Variants of a 93-residue minibinder against Cas2

The target is the CRISPR-associated endoribonuclease Cas2.

Target sequence: MYVIVVYDVNVDRVNRIKKFLRRYLTWIQNSVFEGEITPADLEEVKMGIREIIDEDEDMVVIYRLPSSKSLNREIMGVDKSGSEEII

Starting binder sequence: MSEYVKEFDELLRRGDYTMEEVRRVLRRIVREALREKADLEKIREETSQRVLDIMKERGDQSSKLLEVVANVVSIMKAGRKAKKALEEAAAAQ

Predicted complex (target, then binder):
């Protein structure tokens, strides 16, 4: 499955969530990660997010898509899904 | 689609919007929802779904629309915090 993870996390926790999400997903832009993921890895992602965030101060939304083909992300002719670009 | 999100949907479908216009519309939605004690979580879900539906329909500008979704999350988070503060202030009276 393909997922988009969008977050707004306190500055005290933002580097931790970014480092965690990079283990599973590709950074696309500020506060946005996405990529193809297994159901088992998605559960690990959810668990890790819960361990990092403060549910009273932070917000994370996970969007599930059937595939990356349902998004046209080739605005500049660059496909970020296979990118290893360091932020 | 609730009445709150109609202006947001119309803005996105024009395609010529700026992020400042998006943030202004979203902040207005939150302010009105707080005043009327509307369900902010439902409104967040509707605004996010509108962006995703437009991404599917148009097949382009996904990076710009992803920035819109990031703004939805950020502004709705602020709305949830404001709602909690208002409820606490009311309870203290």
């Amino acid at each position: 499955m393909y997922v988009i993870v969008v977050y707004d996390v306190n500055v005290d926790r933002v580097n931790r969530i970014k480092k965690f999400l990079r283990r599973y997903l590709t950074w696309i832009q500020n506060s946005v990660f996405e990529g193809e993921i297994t159901p088992a890895d998605l559960e690990e992602v959810k668990m890790g997010i819960r361990e990092i965030i403060d549910e009273d101060e932070d917000m994370v939304v996970i969007y599930r898509l059937p595939s990356s083909k349902s998004l046209n992300r080739e605005i500049m002719g660059v496909d970020k899904s296979g990118s290893e670009e360091i932020i | 689609m609730s009445e709150y999100v109609k202006e947001f949907d119309e803005l996105l479908r024009r395609g010529d919007y700026t992020m400042e216009e998006v943030r202004r519309v979203l902040r207005r939605i939150v302010r009105e929802a707080l005043r009327e004690k509307a369900d902010l979580e439902k409104i967040r879900e509707e605004t996010s779904q509108r962006v995703l539906d437009i991404m599917k329909e148009r097949g382009d500008q996904s990076s710009k629309l992803l920035e819109v979704v990031a703004n939805v999350v950020s502004i709705m988070k602020a709305g949830r915090k404001a709602k909690k503060a208002l409820e606490e202030a009311a309870a203290a009276q």

All structures and effects on binding described here are predicted by computation, and none has been measured.

Trial 1 makes the change p.Ser62Ala in helix 4 of the starting binder, where the serine only grazes target Ile75. The change is computed to be strongly unfavorable. The variant cannot be placed reliably on the target, and the serine's marginal contact does not explain so large an effect.

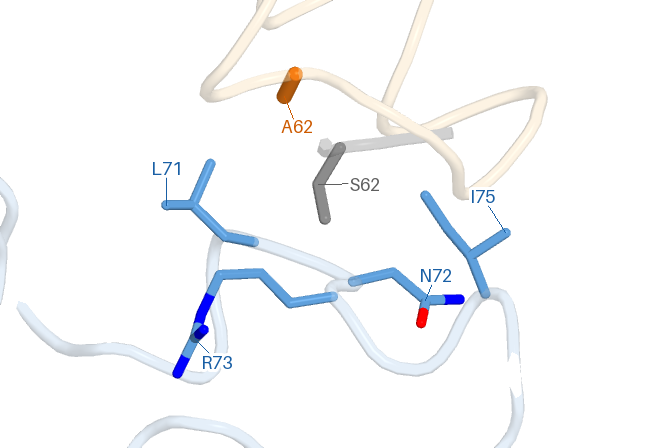
The change p.Ser62Ala near target Leu71 and Ile75, with the old side chain in gray, the new one in orange and target residues in blue. Only one of the repeated predictions is pictured each time, with dashes for its possible hydrogen bonds; the text goes by what most predictions agree on, which may be fewer bonds.

In trial 2, p.Lys77Val replaces a helix 4 lysine that lies against target Asp8, Asp58 and Met59, forming a salt bridge with Asp8 and a hydrogen bond to the Glu57 backbone. The computed effect is unfavorable, and no dependable binding mode emerges. Valine probably lacks both the reach and the positive charge that suit this acidic patch.

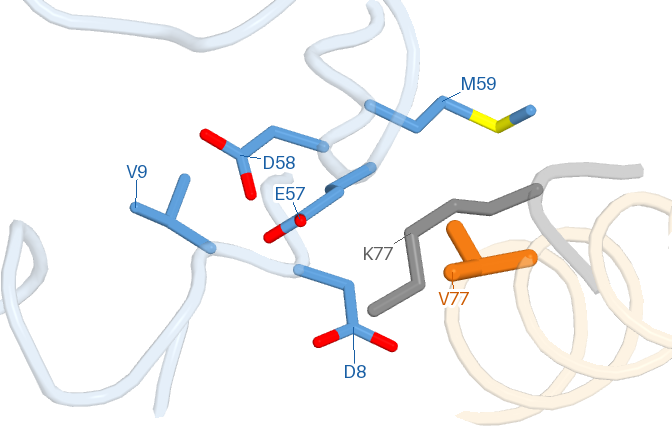
The change p.Lys77Val with target Asp8, Glu57, Asp58 and Met59.

Trial 3 tests p.Leu66Gly in helix 4, where the leucine rests on target strand residues Ile4 and Val32. This is computed to be unfavorable, leaving the binder's placement uncertain. Glycine offers no side chain to cover these nonpolar residues and may also loosen the helix.

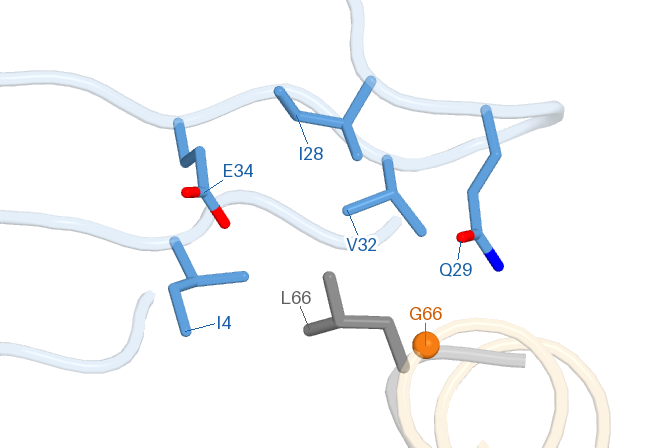
The change p.Leu66Gly with target Ile4, Gln29 and Val32.

Trial 4 introduces p.Met76Arg at a helix 4 position in faint contact with target Met59. The computed result is unfavorable, with no well-defined complex. A charge may be poorly tolerated here, but the contacts give no clear explanation.

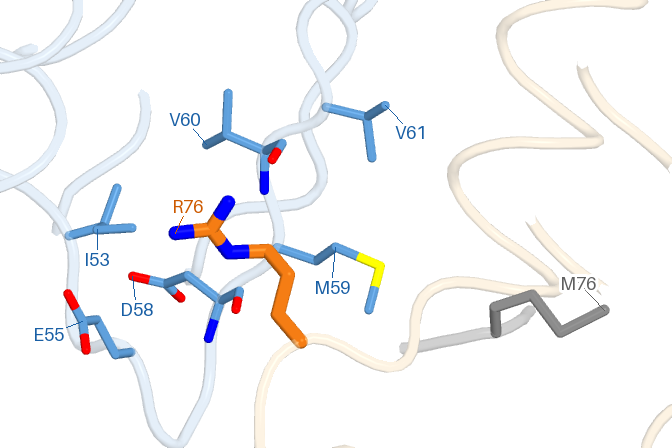
The change p.Met76Arg near target Asp58, Met59 and Val61.

In trial 5, p.Val73Thr alters a helix 4 valine seated on target strand residues Val6, Met59 and Val61. It is computed to be unfavorable and yields no reliable bound structure. Threonine has nearly the shape of valine, so the likely cost is placing a hydroxyl on a hydrophobic surface.

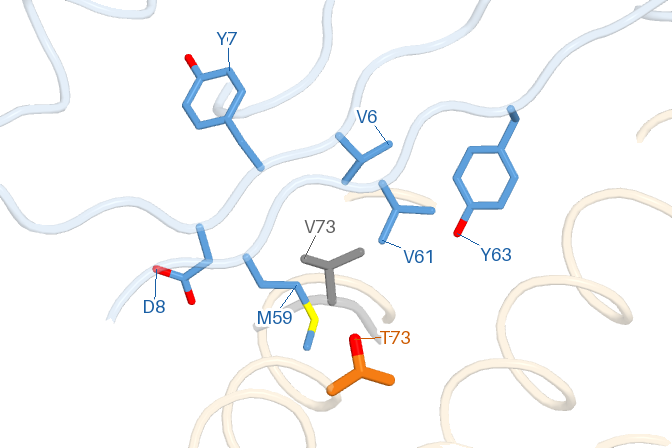
The change p.Val73Thr with target Val6, Met59 and Val61.

Trial 6 replaces the same valine through p.Val73Asn. The computed effect is strongly unfavorable, and the binding mode is unresolved. Asparagine is more polar than threonine and gives up valine's branched shape, which may account for the larger penalty.

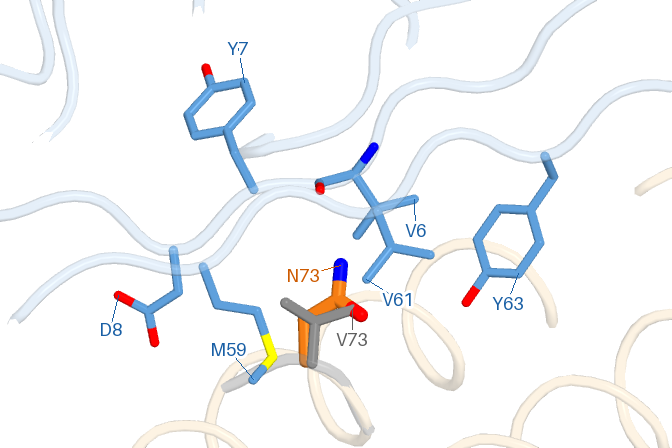
The change p.Val73Asn beside target Val6, Met59 and Val61.

With p.Val73Tyr, trial 7 puts an aromatic ring at that site. This is computed to be strongly unfavorable, again without a trustworthy placement. Tyrosine is probably too large for the space between the binder helix and the target strands.

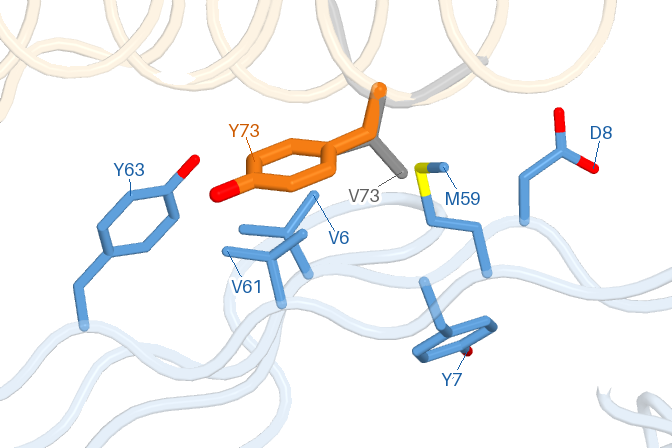
The change p.Val73Tyr with target Val6, Met59, Val61 and Tyr63.

Trial 8, p.Lys77Tyr, returns to the lysine paired with target Asp8. The outcome is computed to be strongly unfavorable, and the complex is poorly defined. Since neither a small nor a large uncharged residue substitutes for lysine, its flexible, positively charged side chain seems to matter.

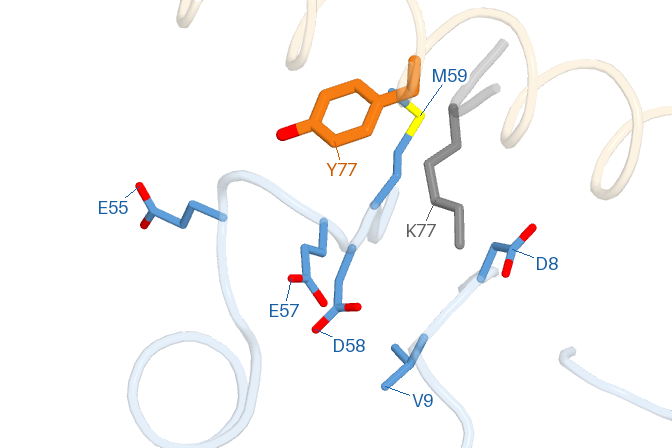
The change p.Lys77Tyr with target Asp8, Glu57, Asp58 and Met59.

Trial 9 makes p.Ser74Glu in helix 4, where the serine forms a hydrogen bond with target Asp8. The change is computed to be unfavorable. No bound arrangement is predicted with confidence, but glutamate would plausibly exchange that hydrogen bond for repulsion between two acids.

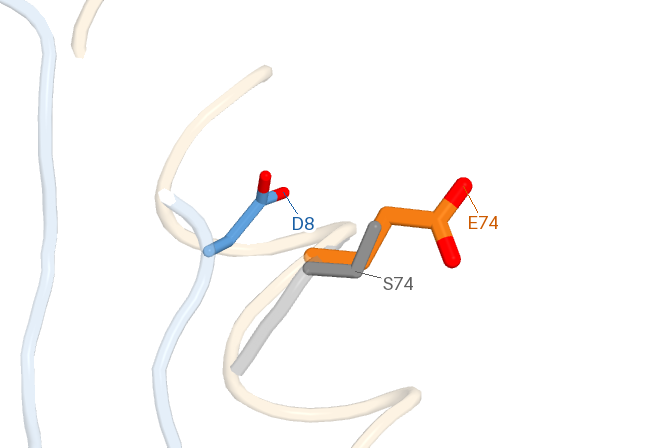
The change p.Ser74Glu beside target Asp8.

In trial 10, still on the starting design, p.Val69Leu lengthens a helix 4 side chain that touches target Val6 and Tyr63. It is computed to be strongly favorable, and the variant becomes the current lead. Leucine keeps both partners while the binder shifts, bringing binder Leu66 against target Gln29 and letting binder Arg80 form a hydrogen bond to the backbone of target Glu55. Leucine may fill this hydrophobic space better, and its greater preference for helices could also help.

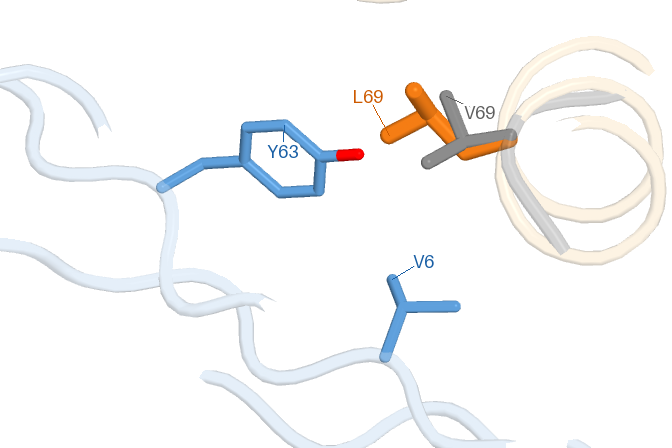
The change p.Val69Leu with target Val6 and Tyr63.

Trial 11 applies p.Val73Leu to the current lead, in which the valine contacts target Val6, Tyr7, Met59 and Val61. The computed effect is strongly unfavorable. Leucine keeps all of these but Val61. Binder Arg44 also parts from target Val61, and binder Arg80 loses its bond to target Glu55. Even a modestly larger nonpolar residue seems to disturb the fit, suggesting that this site selects for shape as well as hydrophobicity.

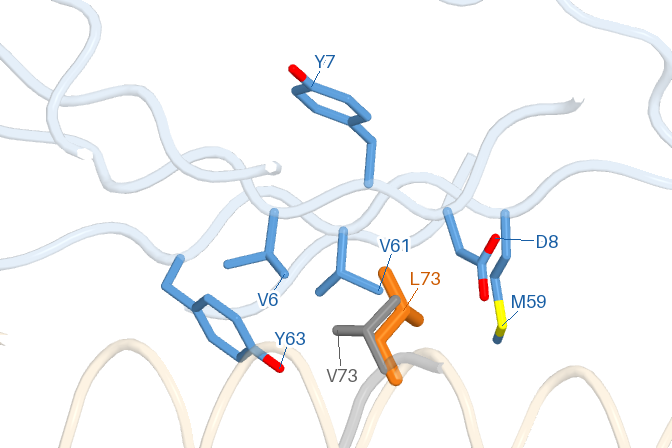
The change p.Val73Leu with target Val6, Tyr7, Met59 and Val61.

Trial 12 tests p.Leu66Arg, replacing a leucine that now lies against target Ile4, Gln29 and Val32. This is computed to be roughly neutral and is not carried forward. In a shifted complex, arginine retains Val32 and forms a salt bridge with target Glu34, but it leaves Ile4 and Gln29, and binder Ser63 loses its backbone hydrogen bond to Gln29. The gains and losses appear to cancel, with arginine's long stem supplying some of the packing that glycine cannot.

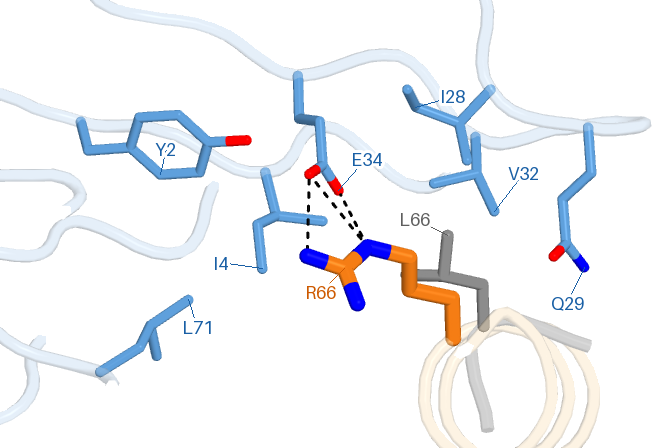
The change p.Leu66Arg with target Ile4, Gln29, Val32 and Glu34.

In trial 13, p.Lys56Trp alters a helix 3 lysine that only brushes target Leu71 and Ile75. The computed effect is about neutral, so the current lead stands. Tryptophan settles against target Lys69, a contact that is probably too peripheral to add much.

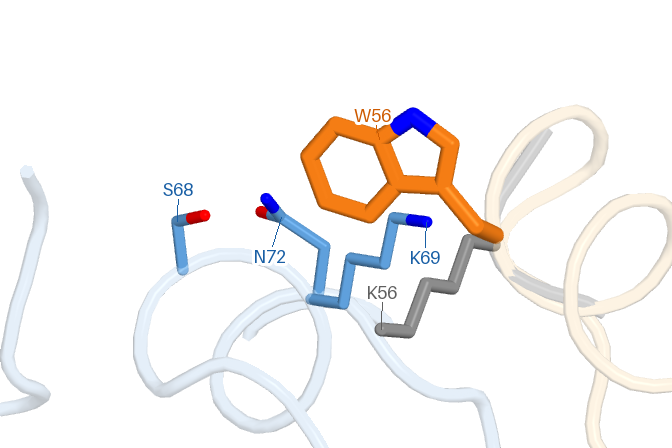
The change p.Lys56Trp near target Ser68, Lys69 and Asn72.

Trial 14, p.Leu69Phe, further enlarges the residue facing target Val6 and Tyr63. It is computed to be strongly unfavorable. Phenylalanine keeps both partners, while binder Arg44 gains contact with target Met59 and binder Leu52 with target Leu65, so the contacts alone do not explain the result. The rigid ring may overfill a space that valine underfills and leucine matches.

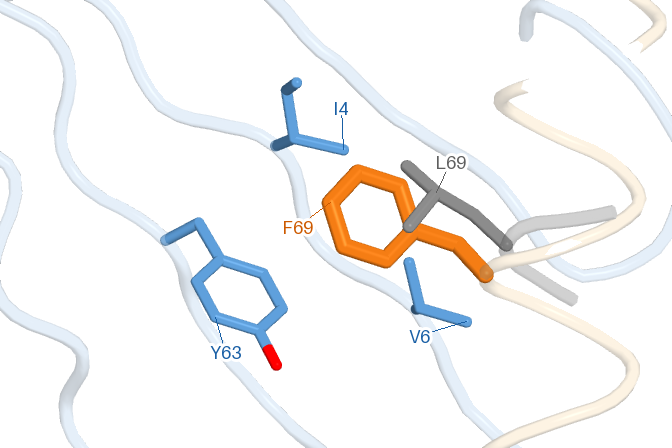
The change p.Leu69Phe with target Ile4, Val6 and Tyr63.

Trial 15 introduces p.Ser62Arg, where the serine has no persistent target partner in the current lead. The change is computed to be favorable and joins p.Val69Leu in the current lead. Arginine forms a salt bridge with target Glu34, and binder Ser63 gains a further hydrogen bond to target Gln29. The likely advantage over arginine at position 66 is that Glu34 is reached without sacrificing the packing of binder Leu66.

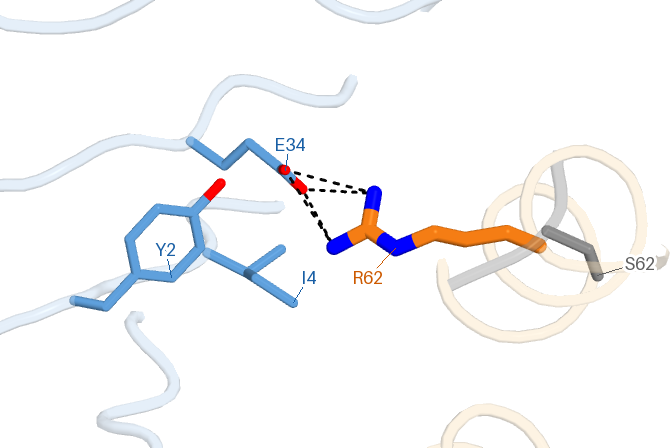
The change p.Ser62Arg with target Tyr2, Ile4 and Glu34.

In trial 16, p.Met55Arg replaces a helix 3 methionine in slight contact with target Ile4. This is computed to be unfavorable and is not retained. The new arginine also pairs with target Glu34, while binder Val73 loses contact with target Tyr7. Because binder Arg62 already engages Glu34, another positive charge may add little while disturbing the nonpolar packing nearby.

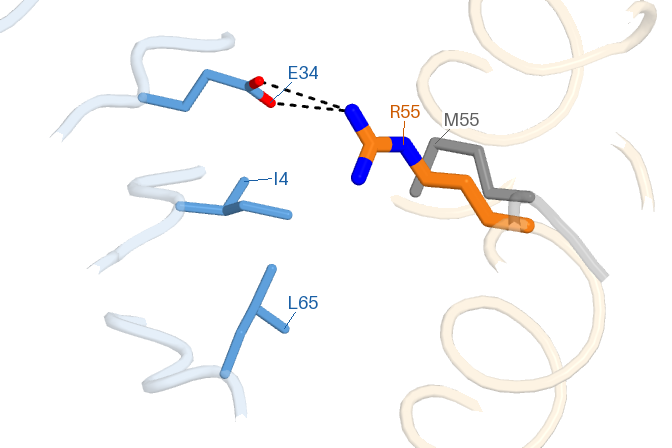
The change p.Met55Arg with target Ile4, Glu34 and Leu65.

Trial 17 makes p.Arg44Phe in helix 3, where the arginine lies against target Val61 and Ile86 and forms a salt bridge with target Glu84. The computed outcome is essentially neutral, leaving the current lead unchanged. The binder repositions, with phenylalanine on target Met59 and Ile75. Binder Gln49 forms a hydrogen bond to target Ser67, binder Lys77 touches target Val78, and binder Val73 separates from target Tyr7. Binder Arg80 bonds to the target backbone at Val78 instead of Glu55 and Asp58. One set of contacts seems to be traded for another of similar worth.

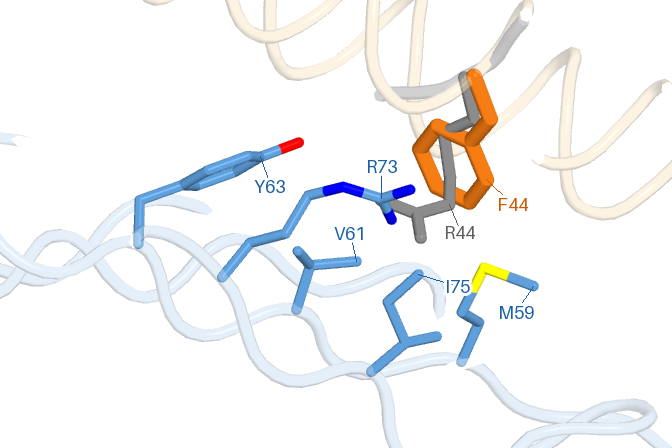
The change p.Arg44Phe with target Met59, Val61 and Ile75.

The best design overall carries p.Ser62Arg/p.Val69Leu. Together these changes are computed to be strongly favorable relative to the start, and the interface is predicted with confidence.

Final binder sequence: MSEYVKEFDELLRRGDYTMEEVRRVLRRIVREALREKADLEKIREETSQRVLDIMKERGDQRSKLLEVLANVVSIMKAGRKAKKALEEAAAAQ

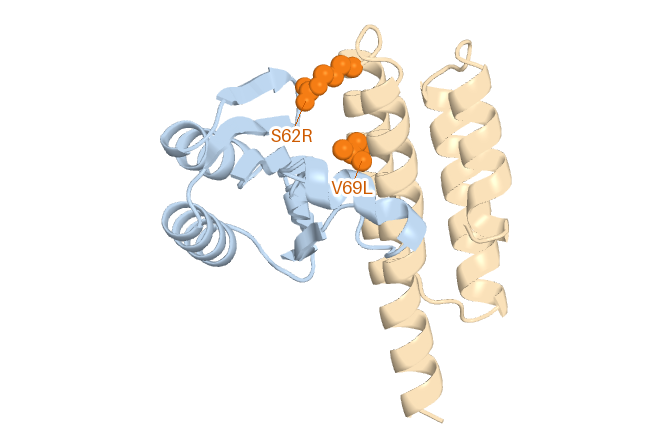
The whole final complex, with the target in pale blue, the binder in pale orange and the changed side chains, Arg62 and Leu69, as orange spheres.

The predictions favor a binder whose helix 4 lays closely fitted aliphatic side chains across the Cas2 strands. Binder Leu66 covers target Ile4, Gln29 and Val32, binder Leu69 meets target Val6 and Tyr63, and binder Val73 sits on target Val6, Tyr7, Met59 and Val61. From helix 3, Ser48 and Leu52 also contact target Tyr63, although no trial tests them.

Around this core, the predictions favor basic residues and hydrogen bond donors facing the target's acids: binder Arg62 for target Glu34, and binder Ser74 and Lys77 for target Asp8. Binder Arg80 and Lys84, also untested, engage the target's acidic loop from Glu55 to Asp58. Binder positions 44 and 56 tolerate the aromatic residues tried, and position 66 tolerates arginine, all without predicted gain. The binder changes predicted to do harm are polar or larger residues at 73, phenylalanine at 69, glycine at 66, glutamate at 74, loss of the charge at 77, alanine at 62, and arginine at 55 or 76.